Side-chain swaps in a minibinder against single-stranded DNA-binding protein

The target was single-stranded DNA-binding protein: MASVNKVIIVGNLGADPETRYMPSGDAVTNIRVATTDRYKDKASGEMKEATEWHRIAFFGRLAEIAGEYLKKGSQVYIEGRLKTRQWEKDGQKQYSTEIVADQMQMLGKAPGERGAAGSDVPPGDGFEGDDEIPL

The starting minibinder: SSAIENALASAEDPDDFDAFFEDIVPIFDREELEELLDRLYDLKAEADDEEEADEIFMYISMIEYILDRL

Predicted starting complex, target first:
Amino acid sequence: MASVNKVIIVGNLGADPETRYMPSGDAVTNIRVATTDRYKDKASGEMKEATEWHRIAFFGRLAEIAGEYLKKGSQVYIEGRLKTRQWEKDGQKQYSTEIVADQMQMLGKAPGERGAAGSDVPPGDGFEGDDEIPL
Amino acid sequence: SSAIENALASAEDPDDFDAFFEDIVPIFDREELEELLDRLYDLKAEADDEEEADEIFMYISMIEYILDRL
Repeated sequence: MASVNKVIIVGNLGADPETRYMPSGDAVTNIRVATTDRYKDKASGEMKEATEWHRIAFFGRLAEIAGEYLKKGSQVYIEGRLKTRQWEKDGQKQYSTEIVADQMQMLGKAPGERGAAGSDVPPGDGFEGDDEIPL
Repeated sequence: SSAIENALASAEDPDDFDAFFEDIVPIFDREELEELLDRLYDLKAEADDEEEADEIFMYISMIEYILDRL
């Protein structure tokens, strides 16, 4: 076993997906996903929230599915990998790290609070990234 | 290169960059694509709002797709 490069994100889209097609016909889809961490503020004793935004790129068949089915506010489970680019600007090193999706599962909207009798389990629509589609 | 400088000048108008991407980017070699990608990351970091950053990120993603296939 050589190594692992894996990112797991569960969160909600902040905007509708953006999809474009390469001349080859392959799709590219990008989304922004919010993740929110709730914590107790030590100074005030109040519950606080911290939100992180993640830009995620999809390619090929997975991009087609993401662009077709996701909407602003959709809850999504994503497995992906990190990709970092290094370059120079004015003699200084620059770095940017992006998430490339390998698989996605659409989750329902946040479950309603209907007590124990609720049947609001989100549909389990899971899609794995096809290595044949992303290059 | 002057092709890359033209692309950066056109980045203010998405329709112009889309045309540049369709007509000119396919003839770039790896070095030219990597230089363009570097400049697009700079532009994304300098973007004024999320909408502009999203647009630049799409161009970045399309170029990365091409580079992964070389």

All structures and binding effects described here were predicted by computation, and none was measured.

The first mutant, E55N+F57W+I66V, left predicted binding essentially unchanged from the start. The larger W57 ring reached target I31 and I56 and hydrogen-bonded to target E98, but the backbone hydrogen bond to target N30 disappeared. The shorter V66 only grazed target M22, so gains and losses may have cancelled.

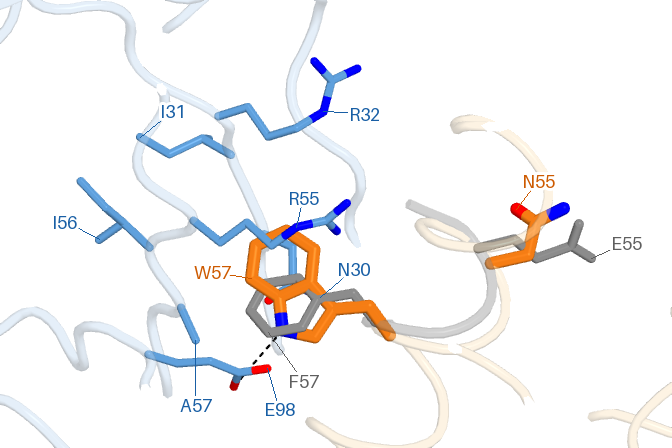
F57W and E55N with target N30, I31, I56 and E98, showing old side chains in gray, new ones in orange and target residues in blue. Dashes in these pictures mark polar contacts in a single prediction; the text follows the consensus of the predictions, so the two can differ.

D18S+A19S+S61T also made no clear difference to predicted binding. Binder T61 kept serine's hydrogen bond to target N30 and, with its extra methyl group, added packing against target V28. Binder S18 gave up a salt bridge to target R20, while S19 made no lasting contact.

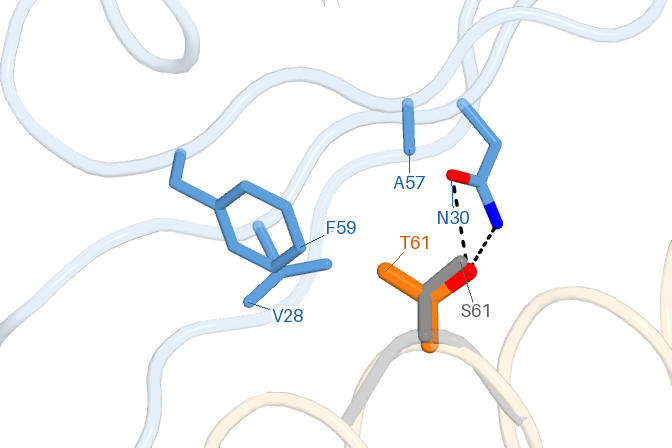
S61T with target V28, N30, A57 and F59.

With A19E+E50D+M58F, predicted binding was reduced. Binder F58 kept most of methionine's neighbors but lost target T19, and binder F57 lost its backbone hydrogen bond to target N30. A rigid ring may have fitted these strands less easily than a flexible chain, although binder D50 also switched its salt bridge from target R55 to R32.

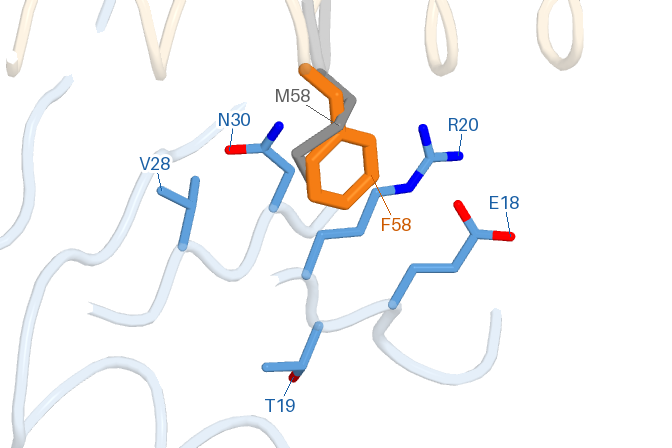
M58F with target E18, T19, R20, V28 and N30.

D18E+D42A+F57M+S61A reduced predicted binding sharply. Binder M57 lacked the ring's packing against target N30 and R55, the alanines at 42 and 61 dropped hydrogen bonds to target W87 and N30, and binder E18 failed to pair with target R20. Thinning so many contacts at once probably explained the drop.

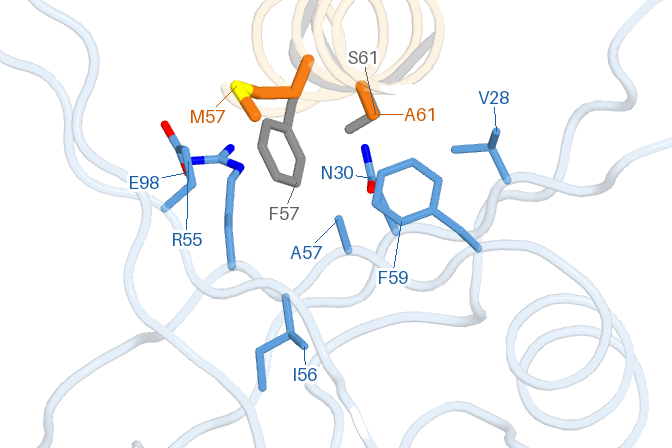
F57M and S61A with target N30, R55, F59 and E98.

Predicted binding was about the same after D18Y+D42A+M58F+M62G. Glycine removed binder M62's packing against target R20 and M22, and A42 again lost the hydrogen bond to target W87. However, F17, Y18 and E22 on the binder's second helix settled against the target's Y21 to P23 stretch, and F58 picked up target T29, possibly compensating.

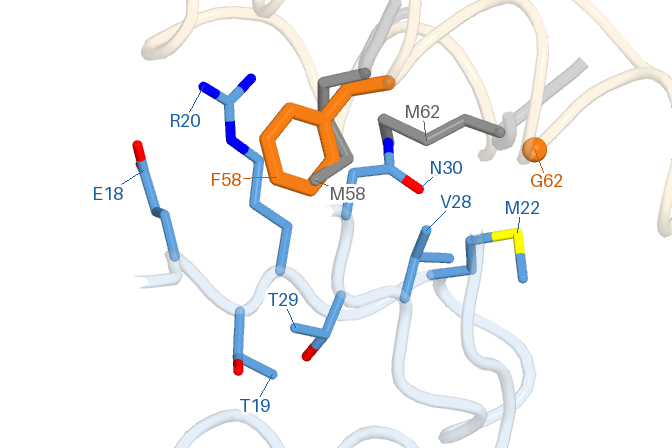
M58F and M62G with target R20, M22, V28 and T29.

E50L+D54P+R69E reduced predicted binding. All three swaps removed salt bridges: binder E50 had paired with target R55, binder D54 with target R32 and R55, and binder R69 with target D26. The new E69 put a negative charge beside that aspartate, and proline may also have strained the binder's fourth helix.

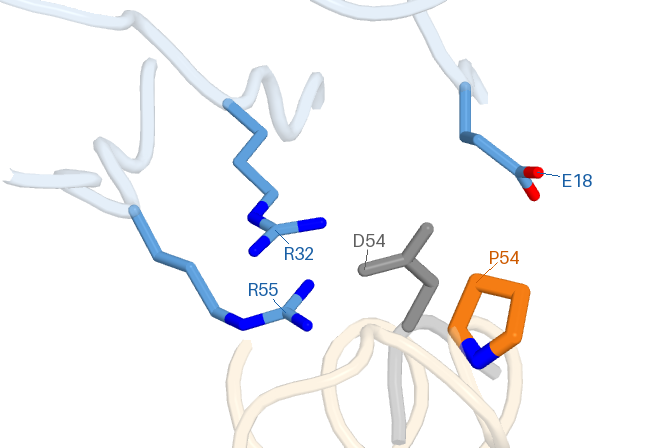
D54P with target E18, R32 and R55.

The next mutant, D38A+D54K+I66E, likewise had reduced predicted binding. Binder A38 still touched target W87 but could not pair with target R85, and binder K54 lost the bridges to target R32 and R55. These arginines plausibly preferred acidic or neutral polar partners, though binder E66 also gave up most of the contact with target M22.

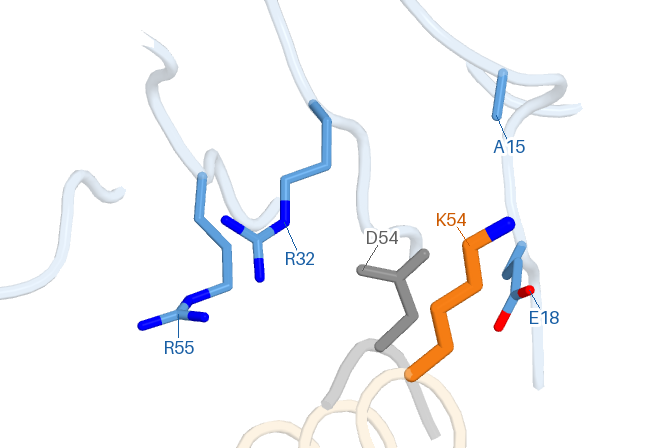
D54K with target A15, E18, R32 and R55.

For Y41R+F57Y+M62K+I66T, predicted binding was greatly reduced. The binder could not be placed reliably, so there were no new contacts to interpret. Binder Y41 had lain against target R85 and W87, and binder M62 against target R20 and M22. Putting positive charges beside those arginines was one possible cause.

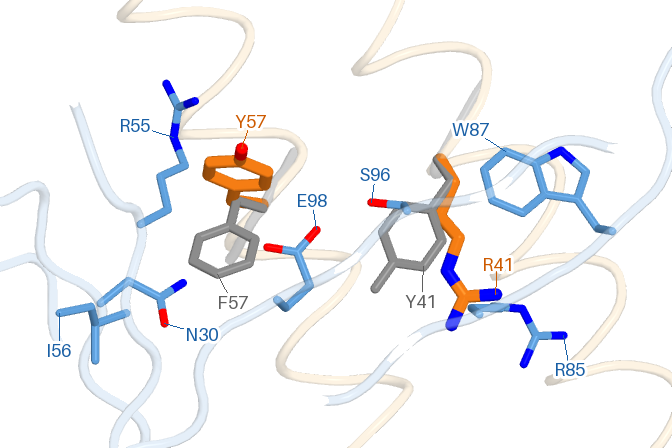
F57Y and Y41R overlaid on the earlier design's pose, with target N30, R55, R85 and W87.

D18I+E50Q+D54E+F57Q brought another large reduction in predicted binding. Binder Q57 hydrogen-bonded to target E98 but lost the ring's packing, suggesting that a polar bond was a poor substitute for an aromatic surface. Binder E54 held on to target R32, but salt bridges to target R20 and R55 vanished, so the blame could not be assigned to one swap.

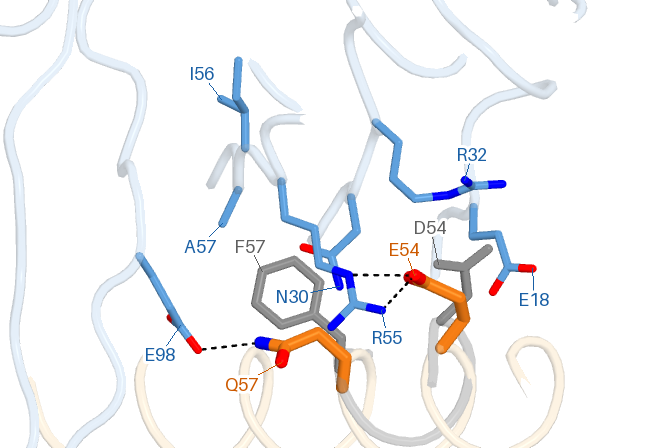
F57Q and D54E with target N30, R32, R55 and E98.

Predicted binding was reduced by D42V+K44E+E46D+E55N. The charges looked favorable, since binder E44 turned a like-charge encounter with target R55 into a salt bridge and binder D46 still paired with target K89. The loss of two hydrogen bonds, from binder position 42 to target W87 and from binder F57 to target N30, may have contributed, but the contacts gave no clear explanation.

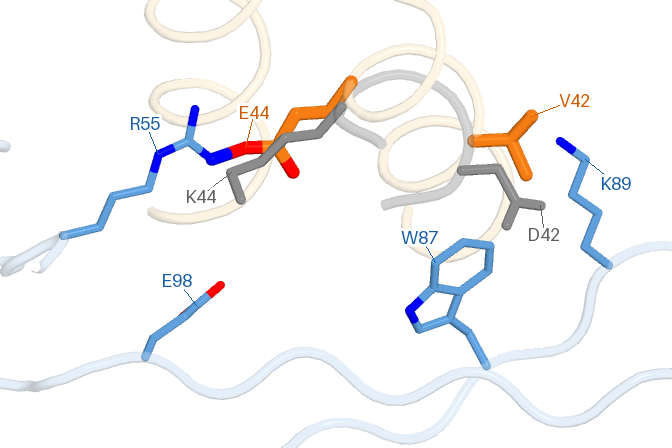
D42V and K44E with target R55, W87 and K89.

E34N+Y41V+S61L+R69T reduced predicted binding too, leaving the starting sequence as the best design so far. Binder Y41 had spanned target R85, W87, S96 and E98, whereas the small valine reached only the tryptophan. Binder L61 gained hydrophobic contacts but could not hydrogen-bond to target N30, and T69 lost the bridge to target D26. Any of these losses could have mattered.

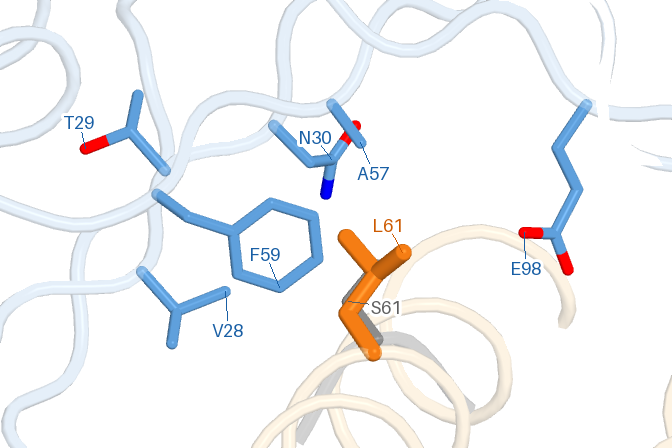
S61L with target V28, N30, A57 and F59.

F57W+S61T+M62G+E64K improved predicted binding, and all four swaps were carried forward in the best design so far. Binder W57 added packing against target I31 and I56 and a hydrogen bond to target E98, this time keeping the backbone bond to target N30. Binder T61 added target V28, and as G62 withdrew from the interface, binder F17 and E22 met target M22 and P23.

Binder K64 formed a salt bridge with target E98, the acid that binder E64 had approached unfavorably in several mutants. This charge reversal was an appealing explanation, since the other three swaps had each appeared in neutral mutants. Those had different companions, however, so the credit belonged to the set.

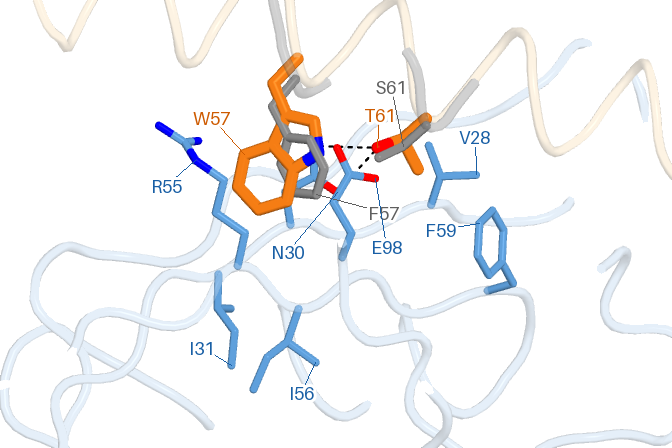
F57W and S61T with target V28, N30, I31, I56 and E98.

On this new background, K44E+D49S+K64Q+L70Q left predicted binding roughly unchanged. Binder E44 gained a salt bridge to target R55 while Q64 surrendered the one to target E98, perhaps an even trade. Binder loop positions 49 and 70 had no persistent target contact before or after.

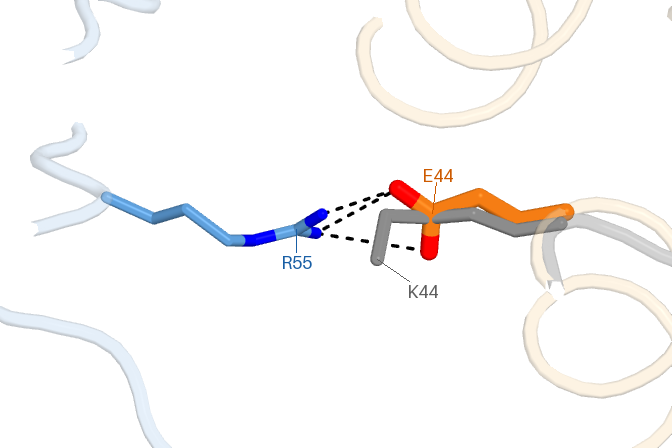
K44E with target R55.

E22M+L37R+D68A+R69D strongly reduced predicted binding. No dependable model of the complex emerged, leaving only the old contacts as clues. Binder L37 had rested against target R85 and binder R69 had paired with target D26, so both replacements could have brought like charges together. Binder E22 had touched target P23, while D68 no longer had a regular partner.

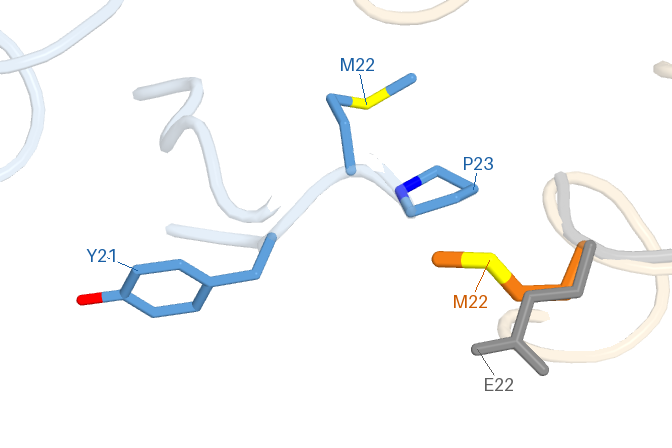
Binder E22M overlaid on the earlier design's pose, with target Y21, M22 and P23.

With K44R+E55N+L70Q, predicted binding improved, and this mutant became the best design so far. Binder R44 remained near the like-charged target R55 but now packed against it, hydrogen-bonded to target S96 and formed a salt bridge with target E98. Arginine's broad, flat end can serve several partners at once, which made it the likeliest contributor, although it was not tested alone. Binder N55 and Q70 made no stable contacts, and the gain came despite losing the bridges from binder E55 to target R20 and binder D54 to target R55.

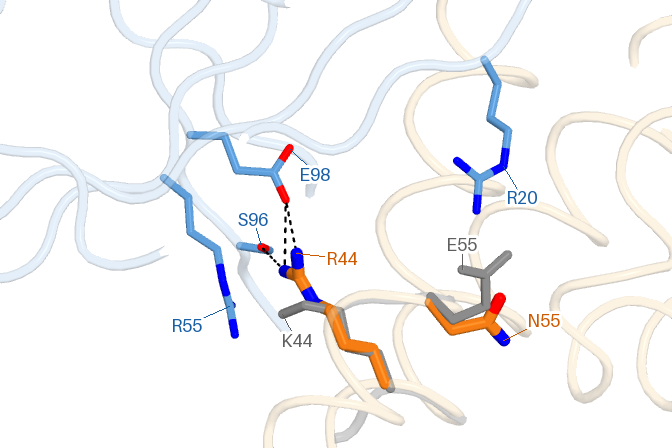
K44R and E55N with target R20, R55, S96 and E98.

Against that design, E34Q+Y41F+K64A reduced predicted binding substantially. Binder Q34 kept the backbone hydrogen bond to target R85, and F41 kept all of tyrosine's packing. But target E98 lost two partners together, the binder's Y41 hydroxyl and K64 charge, which may have left its carboxylate poorly satisfied. Binder Y65 and R69 also lost polar links to target S24 and D26, respectively.

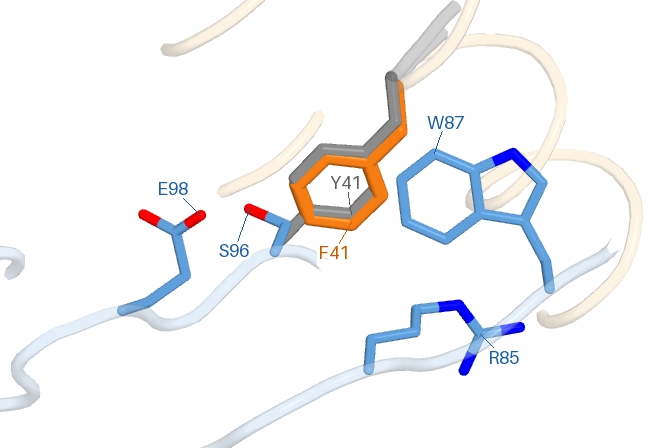
Y41F with target R85, W87, S96 and E98.

D38W+R44Y+Y65R gave greatly reduced predicted binding and no trustworthy bound arrangement. The swaps removed the charges that had paired with target R85 and E98. They also took away binder Y65, which had covered target M22, V28 and F59 and hydrogen-bonded to target S24 and D26. Presumably too many anchors went at once.

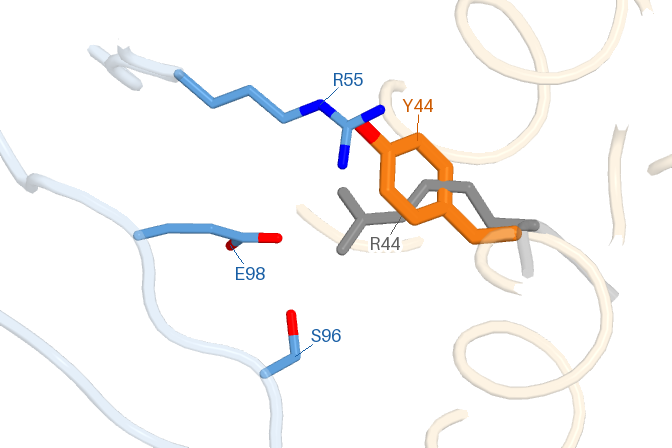
R44Y overlaid on the earlier design's pose, with target R55, S96 and E98.

After D38N+D42G+E50P, predicted binding was effectively unchanged, and the swaps were not kept. Binder N38 replaced the salt bridge to target R85 with a hydrogen bond, while binder E34 took over the charge pairing. G42 only brushed target W87 and P50 lost the bridge to target R32, suggesting that these two binder acids were dispensable here.

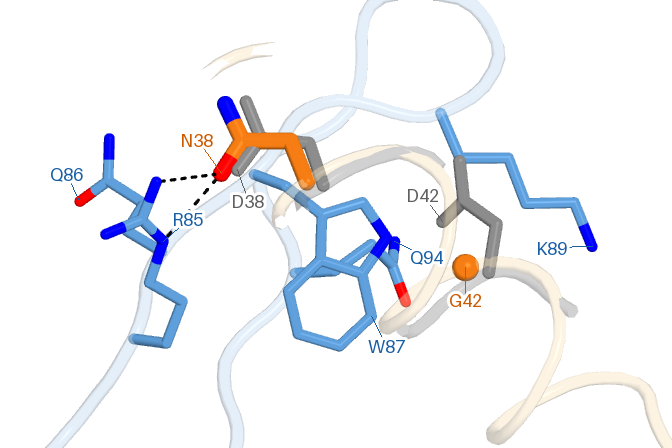
D38N and D42G with target R85, W87 and K89.

D42V+D49S+E51A+M58F reduced predicted binding sharply. Binder F58 traded target T29 for T19, and the backbone hydrogen bond between binder position 57 and target N30 disappeared, as in both earlier M58F mutants. Binder V42 lost the hydrogen bond to target W87, binder Y65 lost target V28, and S49 and A51 stayed clear of the target. These modest changes did not fully explain so large a drop.

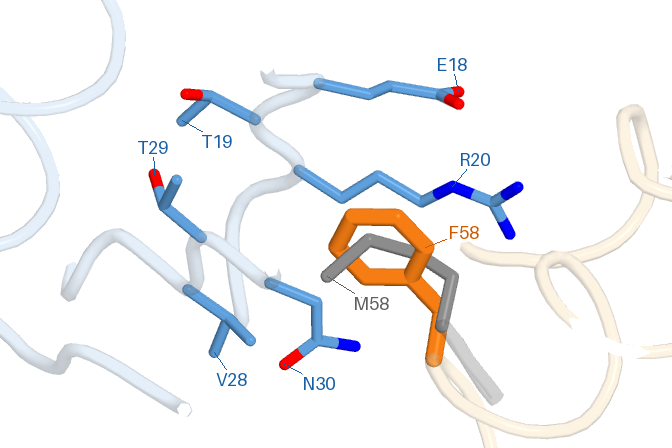
M58F with target T19, R20, V28, T29 and N30.

The best design overall carried K44R+E55N+F57W+S61T+M62G+E64K+L70Q, with a confidently modelled interface and greatly improved predicted binding over the start: SSAIENALASAEDPDDFDAFFEDIVPIFDREELEELLDRLYDLRAEADDEEEADNIWMYITGIKYILDRQ

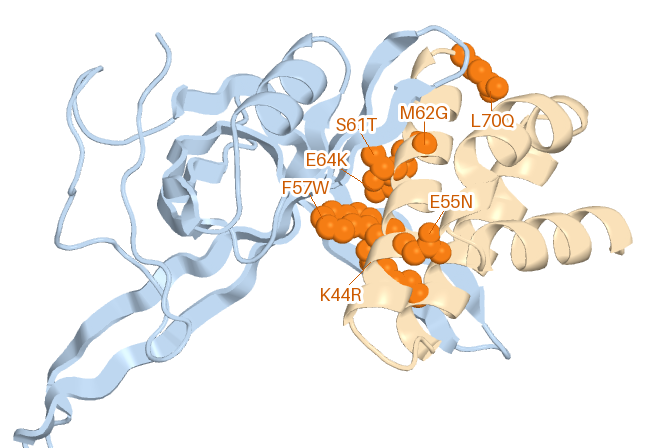
The final complex, with the target in pale blue, the binder in pale orange and side chains that differ from the start as orange spheres.

Taken together, the predictions favored a binder whose third and fourth helices covered the target's strands with side chains that both packed and hydrogen-bonded. On the binder, that meant a large aromatic at 57, preferably tryptophan, and a small hydroxyl residue such as threonine at 61, both against target N30, with flexible methionine at 58. Tyrosine suited binder position 41, beside target W87 and E98, and position 65, beside target M22 and F59. Around this core, the predictions favored binder R44 and K64 toward target E98, binder R69 toward target D26, binder D54 toward target R32, and an acid at binder 34 or 38 toward target R85.

The predictions disfavored mutants that lost the rings at binder 41, 57 or 65, lost the hydroxyl at 61, replaced D54, put an acid at 69, or deprived target E98 of several partners at once. Phenylalanine at binder 58 looked risky, whereas binder positions 18, 50, 55, 62 and 70 could tolerate change. Because every mutant combined several swaps, these preferences remained inferences about groups of changes.